# Residue replacements in a 65-residue minibinder against AmpD

The target was 1,6-anhydro-N-acetylmuramyl-L-alanine amidase AmpD. All structures and binding effects reported here were computed, inferred from modelled complexes and the scores of their interfaces, and none was measured.

Target sequence: MQTAPQFQVVDGQLLGARQVASPNFNQRPENTEIQLIVIHNISLPPSQFGGGYIEQFFQNQLDWSAHPYFKTIEGMQVSTHLLILRTGEVLQFVNFKDRAWHAGRSSYLGKIECNDYSIGIELEGSDDQEFEHVQYNVLAQVVATLQKAYPKTSQHLAGHSDIAPNRKTDPGPHFRWDDFRTQLHKQKQ

Starting binder sequence, the first parent sequence: NRYGFTDEQLEKLRAFFELAQEYGDPMILDGHLDSLVDRGEIDAEQFDITDLYDEFDDFEEAINR

Modelled complex:
């Protein structure tokens, strides 16, 4: 039995995602190919979910007085390409053709500035909690779709902790890479 | 200053350095520095100023040493 795919890439947009435009991007260097997918976790406030603060943050609309932690990130301008919520809903903030601001000072296989050539995917989550089963299923569908659209990413998946070792910890110890890769393999048959 | 920062850059870095000191957490400074690098306000090939957090109590001393 054949069904239509849930996600599709068209002109750097993920069909199937809610489009939530962020101003926090610039252009990738000329002639740069997308060759890396980076997995992150994020929660705002830390270890809390569902408040809508992450999308406010990526749009420069976070109310810094809404929680004491937000004072520590006041004025920070960052983004990602995609966010996958605890519910499995996918939001897209930056066109895949554009350079999102997610990686920071980073390196992958000796090549610095991972923002230049990567797609960033945030999972709503934290270092101290398991991710939801639906997040793994949706992540696998999304990554399979992206690897089809950008074939040079097919062998290049990393956590933020892999590209910024000793400085970043996400997607954290509760992200089950083996479970994710099993789901991803099922998507590719 | 020994790193060649502009006055505008110094104003931002001072604010973030002092914020990190207020909370006792140099990772606050590290995160803000990454944001500046990502949006092109500071060169990605630059030094890691967060190492200065532990060595100096005063931003002006740290930057002009």
């Amino acid at each position: 039995m054949q069904t239509a795919p849930q996600f599709q890439v068209v002109d750097g947009q993920l069909l199937g995602a809610r489009q939530v435009a962020s101003p926090n991007f610039n252009q990738r260097p000329e002639n740069t190919e997308i060759q890396l997918i980076v997995i992150h976790n994020i929660s705002l406030p830390p270890s809390q979910f569902g408040g809508g603060y992450i999308e406010q943050f990526f749009q420069n609309q976070l109310d810094w007085s809404a929680h004491p932690y937000f004072k520590t990130i006041e004025g920070m301008q960052v983004s990602t390409h995609l966010l996958i919520l605890r519910t499995g809903e996918v939001l897209q903030f930056v066109n895949f053709k554009d350079r999102a601001w997610h990686a920071g000072r980073s390196s992958y296989l000796g090549k610095i500035e991972c923002n230049d050539y990567s797609i960033g995917i945030e999972l709503e989550g934290s270092d101290d909690q398991e991710f939801e089963h639906v997040q793994y299923n949706v992540l696998a569908q999304v990554v399979a779709t992206l690897q089809k659209a950008y074939p040079k990413t097919s062998q290049h998946l990393a956590g933020h902790s892999d590209i910024a070792p000793n400085r970043k910890t996400d997607p954290g110890p509760h992200f089950r890479w083996d479970d994710f890769r099993t789901q991803l393999h099922k998507q590719k048959q | 200053n020994r790193y060649g920062f502009t006055d505008e850059q110094l104003e931002k870095l001072r604010a973030f350095f002092e914020l990190a000191q207020e909370y006792g957490d140099p990772m606050i400074l590290d995160g803000h520095l990454d944001s500046l690098v990502d949006r092109g306000e500071i060169d990605a090939e630059q030094f890691d100023i967060t190492d200065l957090y532990d060595e100096f109590d005063d931003f002006e001393e740290a930057i002009n040493r």

## 1. Ser35Glu/Arg39Asp

This variant replaced two residues on binder helix 2 and was predicted to bind far worse than the parent sequence, which was retained. In the parent, the Ser35 side chain hydrogen-bonded to the backbone of target Gln77, while Arg39 lay against target Gln77 and Trp101. The variant gave no dependable pose, so its new contacts could not be read. One likely factor is that aspartate is too short to cover Trp101 as arginine did.

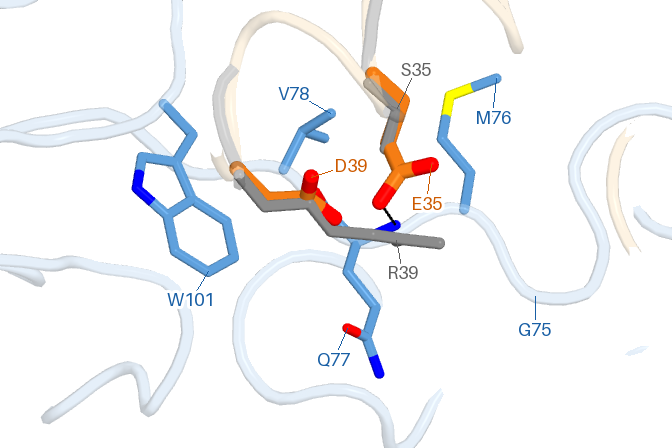
Ser35Glu and Arg39Asp near target Gly75, Met76, Gln77, Val78 and Trp101, with the old side chains in gray, the new ones in orange and the target's residues in blue. Throughout, dashed lines are the polar contacts of just the one model drawn; the discussion ignores those that don't recur across predictions.

## 2. His32Trp/Asp38Val

Both replacements were on binder helix 2, and together they were expected to hurt binding badly; neither was kept. His32 had hydrogen-bonded through its side chain to the backbone of target Thr72 and touched Ile73 and Met76. Asp38 had bonded through its backbone to target Arg99 and through its side chain to Asn115 and the backbone of Gly104, while also contacting Trp101. No reliable pose emerged for the variant. Valine's side chain cannot form hydrogen bonds, which probably contributed.

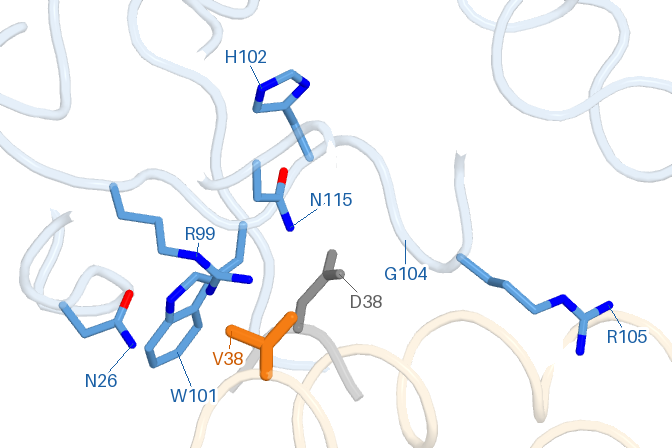
Asp38Val with target Asn26, Arg99, Trp101, His102, Gly104, Arg105 and Asn115.

## 3. His32Pro/Leu33Phe

A large loss of binding was predicted for this pair of neighbouring helix 2 replacements, and the parent sequence stood. Binder Phe33 still rested on target Arg105, as Leu33 had. Pro32, however, kept only a marginal contact with target Met76, losing both the hydrogen bond to the Thr72 backbone and the contact with Ile73. The loss of histidine's polar side chain is a plausible cause, though the two replacements were not separated.

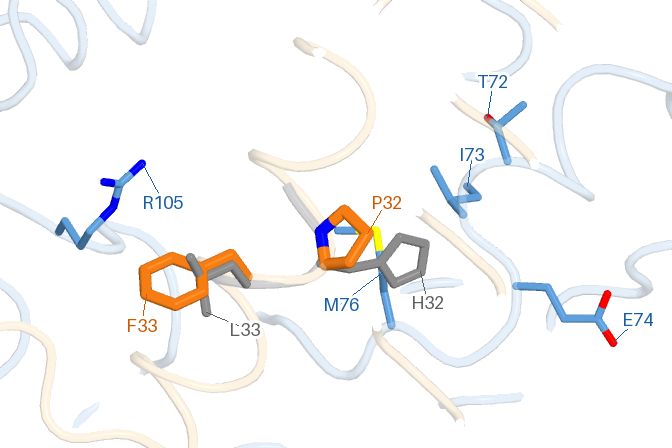
His32Pro and Leu33Phe beside target Thr72, Ile73, Glu74, Met76 and Arg105.

## 4. Ile28Val/Asp30Gln

With these two changes near the start of binder helix 2, the variant was predicted to bind worse, and it was not carried forward. Val28 still touched target Thr72, as Ile28 had. Asp30 had formed salt bridges with target Arg105 and Arg167, plus a backbone hydrogen bond to Arg105; Gln30 instead contacted Arg167 and hydrogen-bonded to its backbone. Elsewhere, binder Asp34 and Val37 lost contacts with Arg105, while Ala44 gained one. Neutral glutamine cannot replace aspartate's charge beside two arginines, a probable reason for the decline.

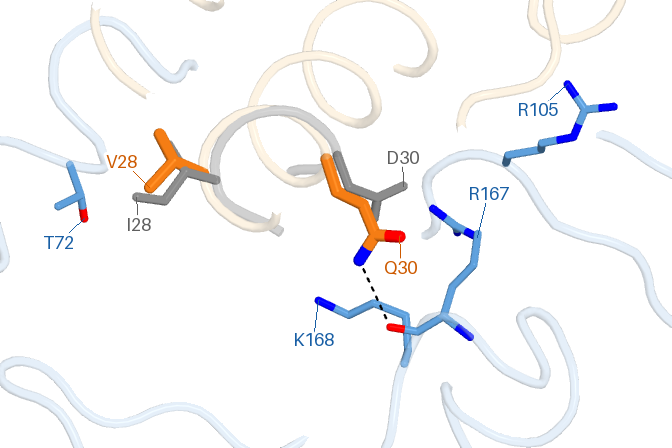
Asp30Gln and Ile28Val with target Thr72, Arg105, Arg167 and Lys168.

## 5. Asp38Ala/Arg39Gln

These adjacent helix 2 replacements were predicted to weaken binding greatly, leaving the parent sequence in place. The binder also adopted a different pose, so residue-by-residue comparison is less certain. Ala38 touched target Asn26 and Trp101 but made none of Asp38's hydrogen bonds. Gln39 still contacted Trp101 and now hydrogen-bonded to target Gln77. The missing polar group at position 38 may explain much of the loss.

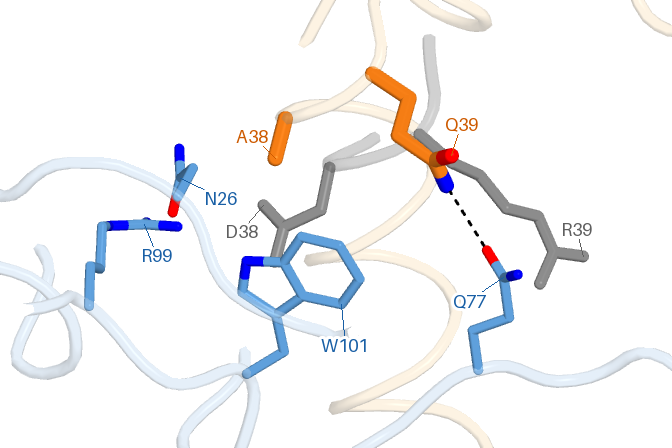
Asp38Ala and Arg39Gln near target Asn26, Gln77, Arg99 and Trp101, with the old binder laid onto the new pose.

## 6. His32Phe/Glu45Thr

This variant, changed on binder helices 2 and 3, was predicted to bind worse than the parent sequence, which remained in use. Phe32 held on to target Met76 but lost the hydrogen bond to the Thr72 backbone and the contact with Ile73. Position 45 was only marginally near target Ile112 before and after. Binder Leu19 also left Thr72, and Ser35 lost its bond to the Gln77 backbone, while Phe16 gained contact with Met76. Phenylalanine keeps an aromatic ring but not histidine's hydrogen-bonding ability, which fits the result.

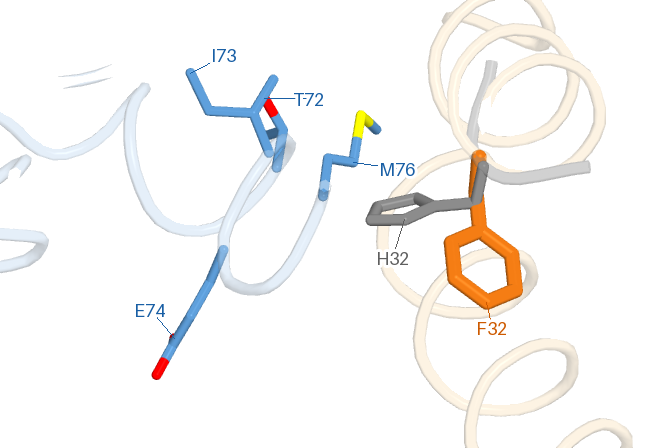
His32Phe with target Thr72, Ile73, Glu74 and Met76.

## 7. Val37Leu/Asp38Asn

Replacing these neighbours on helix 2 was expected to hurt binding, and neither change was adopted. Leu37 kept Val37's contact with target Arg105 and added Gly104; binder Ser35 gained Met76. Asn38 preserved every listed contact of Asp38, with target Arg99, Trp101, Gly104 and Asn115. The contact pattern therefore does not account for the decline. Asparagine does lack aspartate's negative charge, which may matter so close to Arg99.

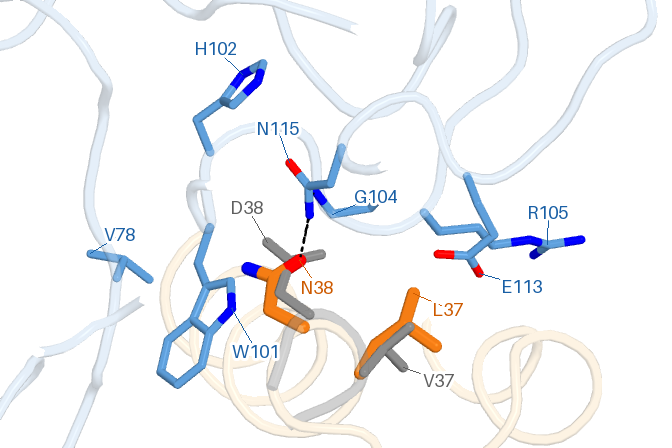
Asp38Asn and Val37Leu near target Val78, Trp101, His102, Gly104, Arg105, Glu113 and Asn115.

## 8. Asp38Lys/Gln46Lys

Two lysines, one on helix 2 and one on helix 3, gave a variant predicted to bind far worse; the parent sequence was unchanged. Asp38 had been central to the contacts with target Arg99, Trp101, Gly104 and Asn115, whereas Gln46 had only grazed Arg105. No trustworthy pose was obtained. Placing a positive charge at position 38, near Arg99, would be expected to cause repulsion.

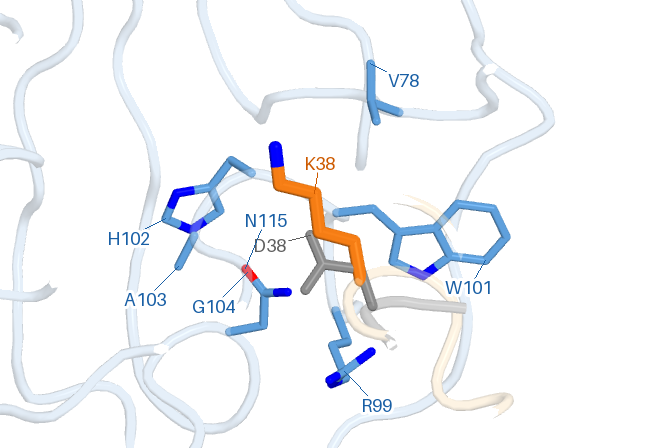
Asp38Lys with target Val78, Arg99, Trp101, His102, Ala103, Gly104 and Asn115.

## 9. His32Ile/Asp38Ile

Isoleucine at both helix 2 positions was predicted to weaken binding severely, and the variant was set aside. The parent's His32 bonded to the target Thr72 backbone, and its Asp38 bonded to Arg99, Gly104 and Asn115. The variant's placement on the target was too uncertain to show what replaced these contacts. Isoleucine's side chain offers no hydrogen bonds, so both polar anchors were probably lost.

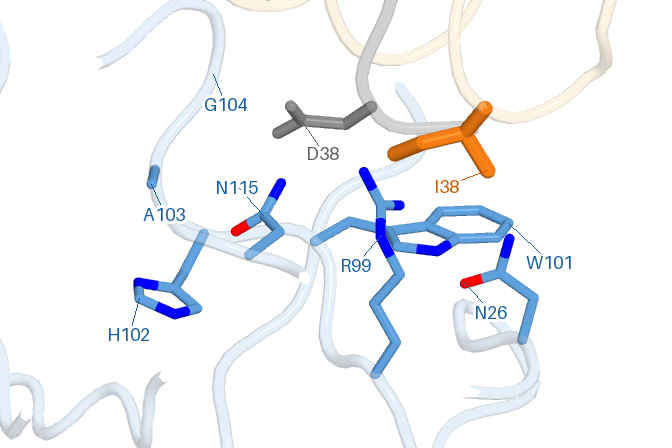
Asp38Ile near target Asn26, Arg99, Trp101, His102, Ala103, Gly104 and Asn115.

## 10. Asp38Asn/Ala44Pro

This combination of a helix 2 and a helix 3 replacement was predicted to bind worse, so the parent sequence continued. Asn38 again retained all of Asp38's listed contacts. Pro44 rested on target Glu113, which Ala44 had only skimmed, and binder Glu45 gained contact with Ile112. Nothing in these contacts explains the loss; the missing charge at position 38 is one possibility.

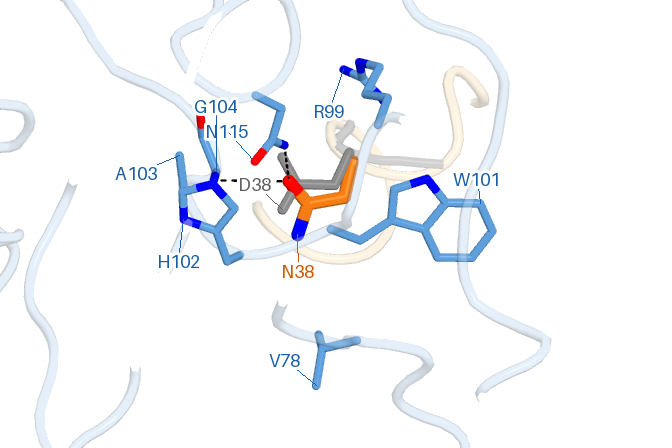
Asp38Asn with target Val78, Arg99, Trp101, His102, Ala103, Gly104 and Asn115.

## 11. Tyr23His/Leu33Tyr

With one replacement on helix 1 and another on helix 2, this variant was expected to bind far worse and was not retained. Its pose shifted. His23 touched target Tyr69 as well as Thr72, the only contact of Tyr23. Tyr33 had no lasting contact with the target, whereas Leu33 had rested on Arg105. Tyrosine's extra bulk may have been poorly accommodated at position 33, but the replacements were not tested apart.

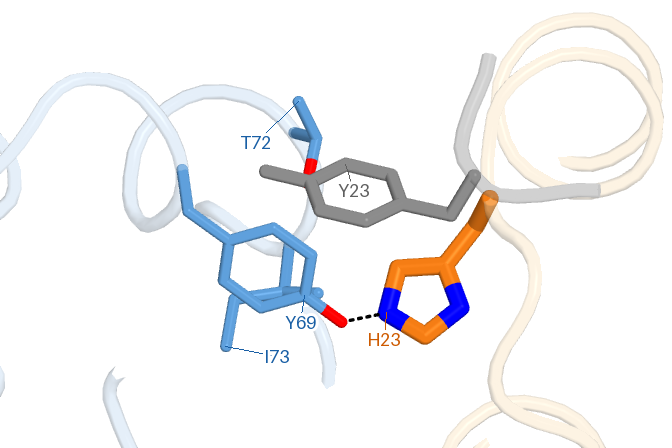
Tyr23His near target Tyr69, Thr72 and Ile73, with the old binder laid onto the new pose.

## 12. Val37Leu/Leu52Gln

This variant, altered on helices 2 and 3, was predicted to bind better and became the new parent sequence, carrying both replacements. Leu37 still rested on target Arg105, as Val37 had, and binder Phe47 gained contact with the same arginine. Position 52 had no lasting target contact before or after. Leucine's larger nonpolar side chain may cover Arg105 more fully, but any share due to Leu52Gln cannot be separated.

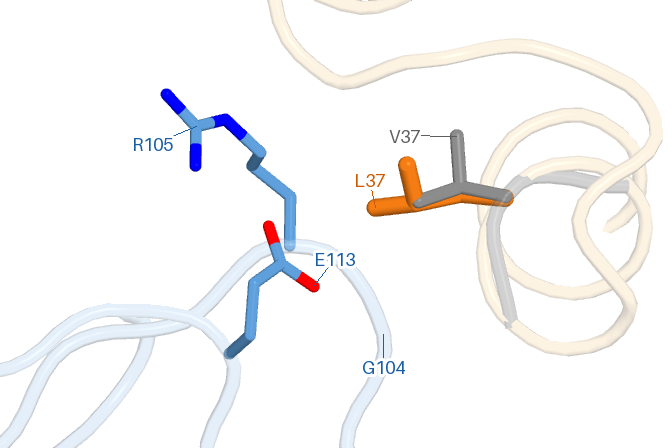
Val37Leu with target Gly104, Arg105 and Glu113.

## 13. His32Asp/Asp38Thr

Measured against the new parent, these helix 2 replacements were predicted to weaken binding greatly, and neither was taken up. His32 and Asp38 had kept their original contacts, with target Thr72, Ile73 and Met76 and with Arg99, Trp101, Gly104 and Asn115 respectively. The variant's pose could not be trusted. Threonine is polar but uncharged, so the lost negative charge near Arg99 may have contributed.

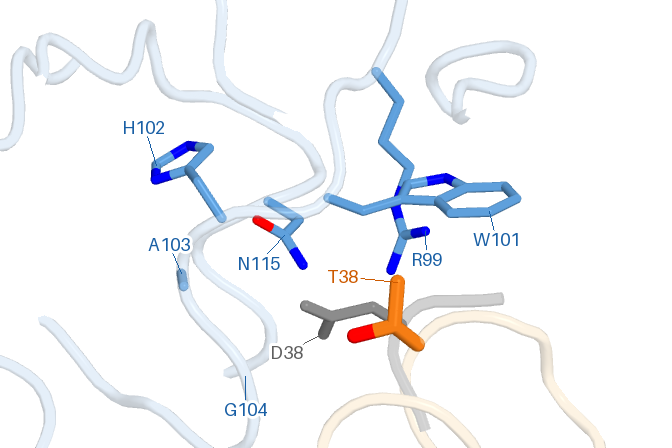
Asp38Thr near target Arg99, Trp101, His102, Ala103, Gly104 and Asn115.

## 14. Ile28Gln/Asp34Tyr

Both changes were on helix 2, and the variant was predicted to bind far worse; the parent sequence was kept. Gln28 retained target Thr72 and hydrogen-bonded to Tyr69. Asp34 had formed salt bridges with target Arg167 and Lys168, touched Gly104 and bonded to the Arg105 backbone. Tyr34 contacted Gly104, Arg105 and Arg167, with a hydrogen bond to Arg167. Binder Tyr23 gained Lys71, Ser35 gained Met76, and Asp38 gained a salt bridge with Arg99 but lost its bond to the Gly104 backbone. Despite these gains, neutral tyrosine could not supply Asp34's charge, a likely drawback.

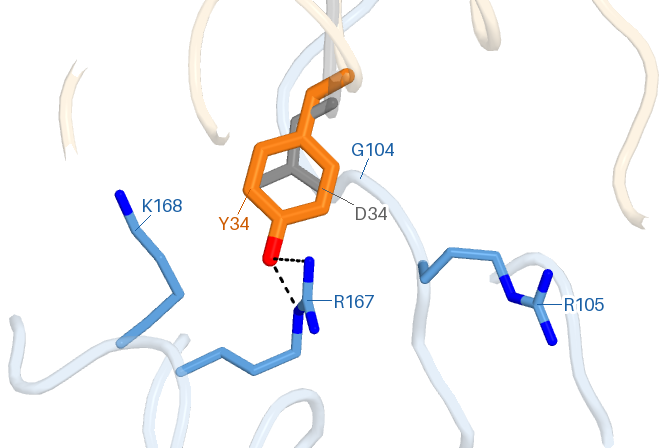
Asp34Tyr with target Gly104, Arg105, Arg167 and Lys168.

## 15. Leu19Gln/Asp38Leu

Replacing Leu19 on helix 1 and Asp38 on helix 2 was expected to hurt binding severely, and the parent sequence remained. Gln19 still touched target Thr72. Leu38 kept only Trp101, losing the hydrogen bonds to Arg99, Gly104 and Asn115. Binder Asp30 lost its salt bridge with Arg167 and Arg39 its contact with Trp101, while Met27, Ser35 and Asp51 gained contacts with Lys168, Met76 and Arg167. Leucine's inability to replace aspartate's polar contacts probably outweighed those gains.

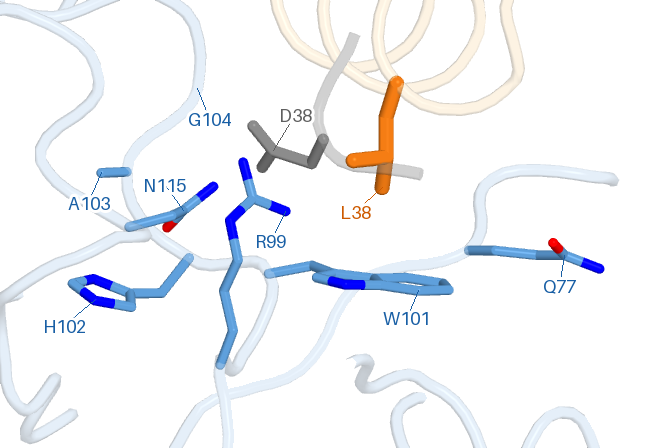
Asp38Leu near target Gln77, Arg99, Trp101, His102, Ala103, Gly104 and Asn115.

## 16. Tyr23Val/Phe47Met

This variant, changed on helices 1 and 3, was predicted to bind worse and was not carried forward. Val23 only grazed target Thr72, on which Tyr23 had rested. Met47 kept contact with target Arg105 but lost the one Phe47 had made with Arg167. Both replacements removed an aromatic ring, and the reduced contact surface may explain the decline, without showing which change mattered more.

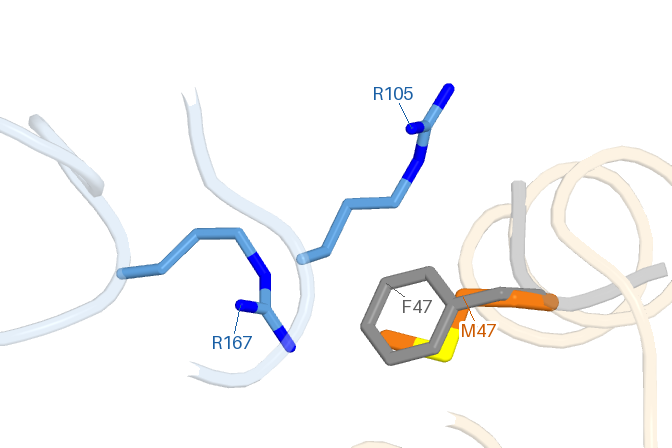
Phe47Met with target Arg105 and Arg167.

## 17. Ser35Asn/Ala44Pro

Together, these helix 2 and helix 3 replacements were predicted to strengthen binding, and both entered the parent sequence. Asn35 kept Ser35's side-chain hydrogen bond to the target Gln77 backbone and added contact with Met76. Pro44 made only slight contacts with target Arg105, Ile112 and Glu113, whereas Ala44 had rested on Arg105. Asparagine's larger polar side chain may account for the added contact, but Ala44Pro could also have contributed to the improvement.

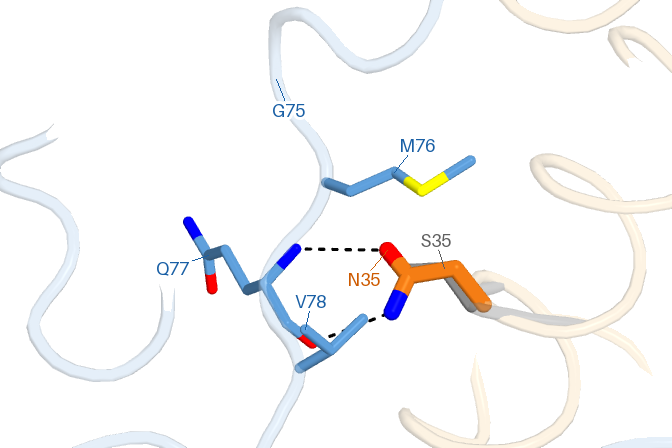
Ser35Asn near target Gly75, Met76, Gln77 and Val78.

## 18. Leu19Phe/Asp34Ala

The final variant combined replacements on helices 1 and 2 and was predicted to bind far worse, so the parent sequence was unchanged. Leu19 had rested on target Thr72. Asp34 had formed salt bridges with Arg167 and Lys168, contacted Gly104 and bonded to the Arg105 backbone. No credible pose showed what followed. Alanine removes the charge at position 34, which probably hurt, though the effect of Leu19Phe was not isolated.

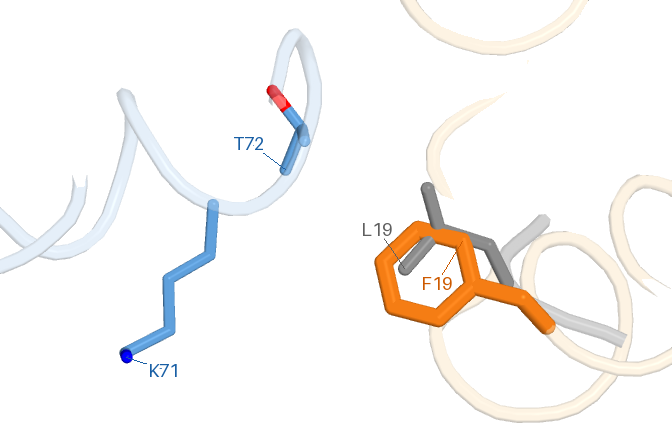
Leu19Phe with target Lys71 and Thr72, with the variant laid onto the earlier design's pose.

## Final design

The best design carried Ser35Asn, Val37Leu, Ala44Pro and Leu52Gln, and was predicted to bind far better than the starting sequence.

Final binder sequence: NRYGFTDEQLEKLRAFFELAQEYGDPMILDGHLDNLLDRGEIDPEQFDITDQYDEFDDFEEAINR

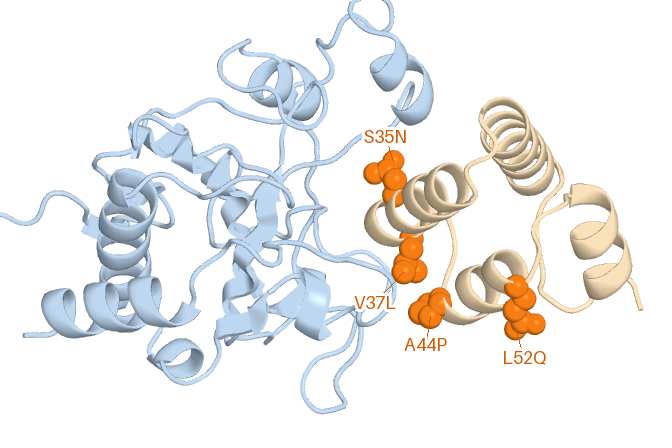
The whole final complex, with the target in pale blue, the binder in pale orange and the side chains that differ from the start shown as orange spheres.

## What this target wants from a binder

The predictions favor a binder whose second helix carries most of the interface. Position 38 gave the most consistent signal: aspartate suits the site beside target Arg99, Trp101, Gly104 and Asn115. Nonpolar residues, lysine and threonine all appeared in variants with large predicted losses, and even asparagine, which kept the contacts, appeared only in weaker ones. Every replacement there was paired with another, but the pattern held across many partners.

Histidine is favored at position 32, where it bonds to the Thr72 backbone and touches Ile73 and Met76. Proline, phenylalanine, tryptophan, isoleucine and aspartate all accompanied losses, although some of those variants also changed Asp38. Negative charge is likewise favored at positions 30 and 34, facing Arg105, Arg167 and Lys168, on the evidence of fewer, paired trials.

At position 35, a modest polar side chain that reaches the Gln77 backbone seems suitable; asparagine appeared in an improved variant and glutamate in a much weaker one. Leucine at position 37 is promising against Arg105, though it also appeared in a weaker variant alongside Asp38Asn. Arginine at position 39 remains the safest choice beside Gln77 and Trp101.

Around the edges, the predictions favor keeping Leu19, Tyr23 and Ile28 against Thr72, Leu33 against Arg105, and Phe47 near Arg105, but none of these was tested alone. Proline at position 44 appeared in both a weaker and a stronger variant, so its own effect is unresolved, as is that of Gln52. The main things to avoid are removing negative charge near the target's basic residues and replacing hydrogen-bonding side chains with purely nonpolar ones.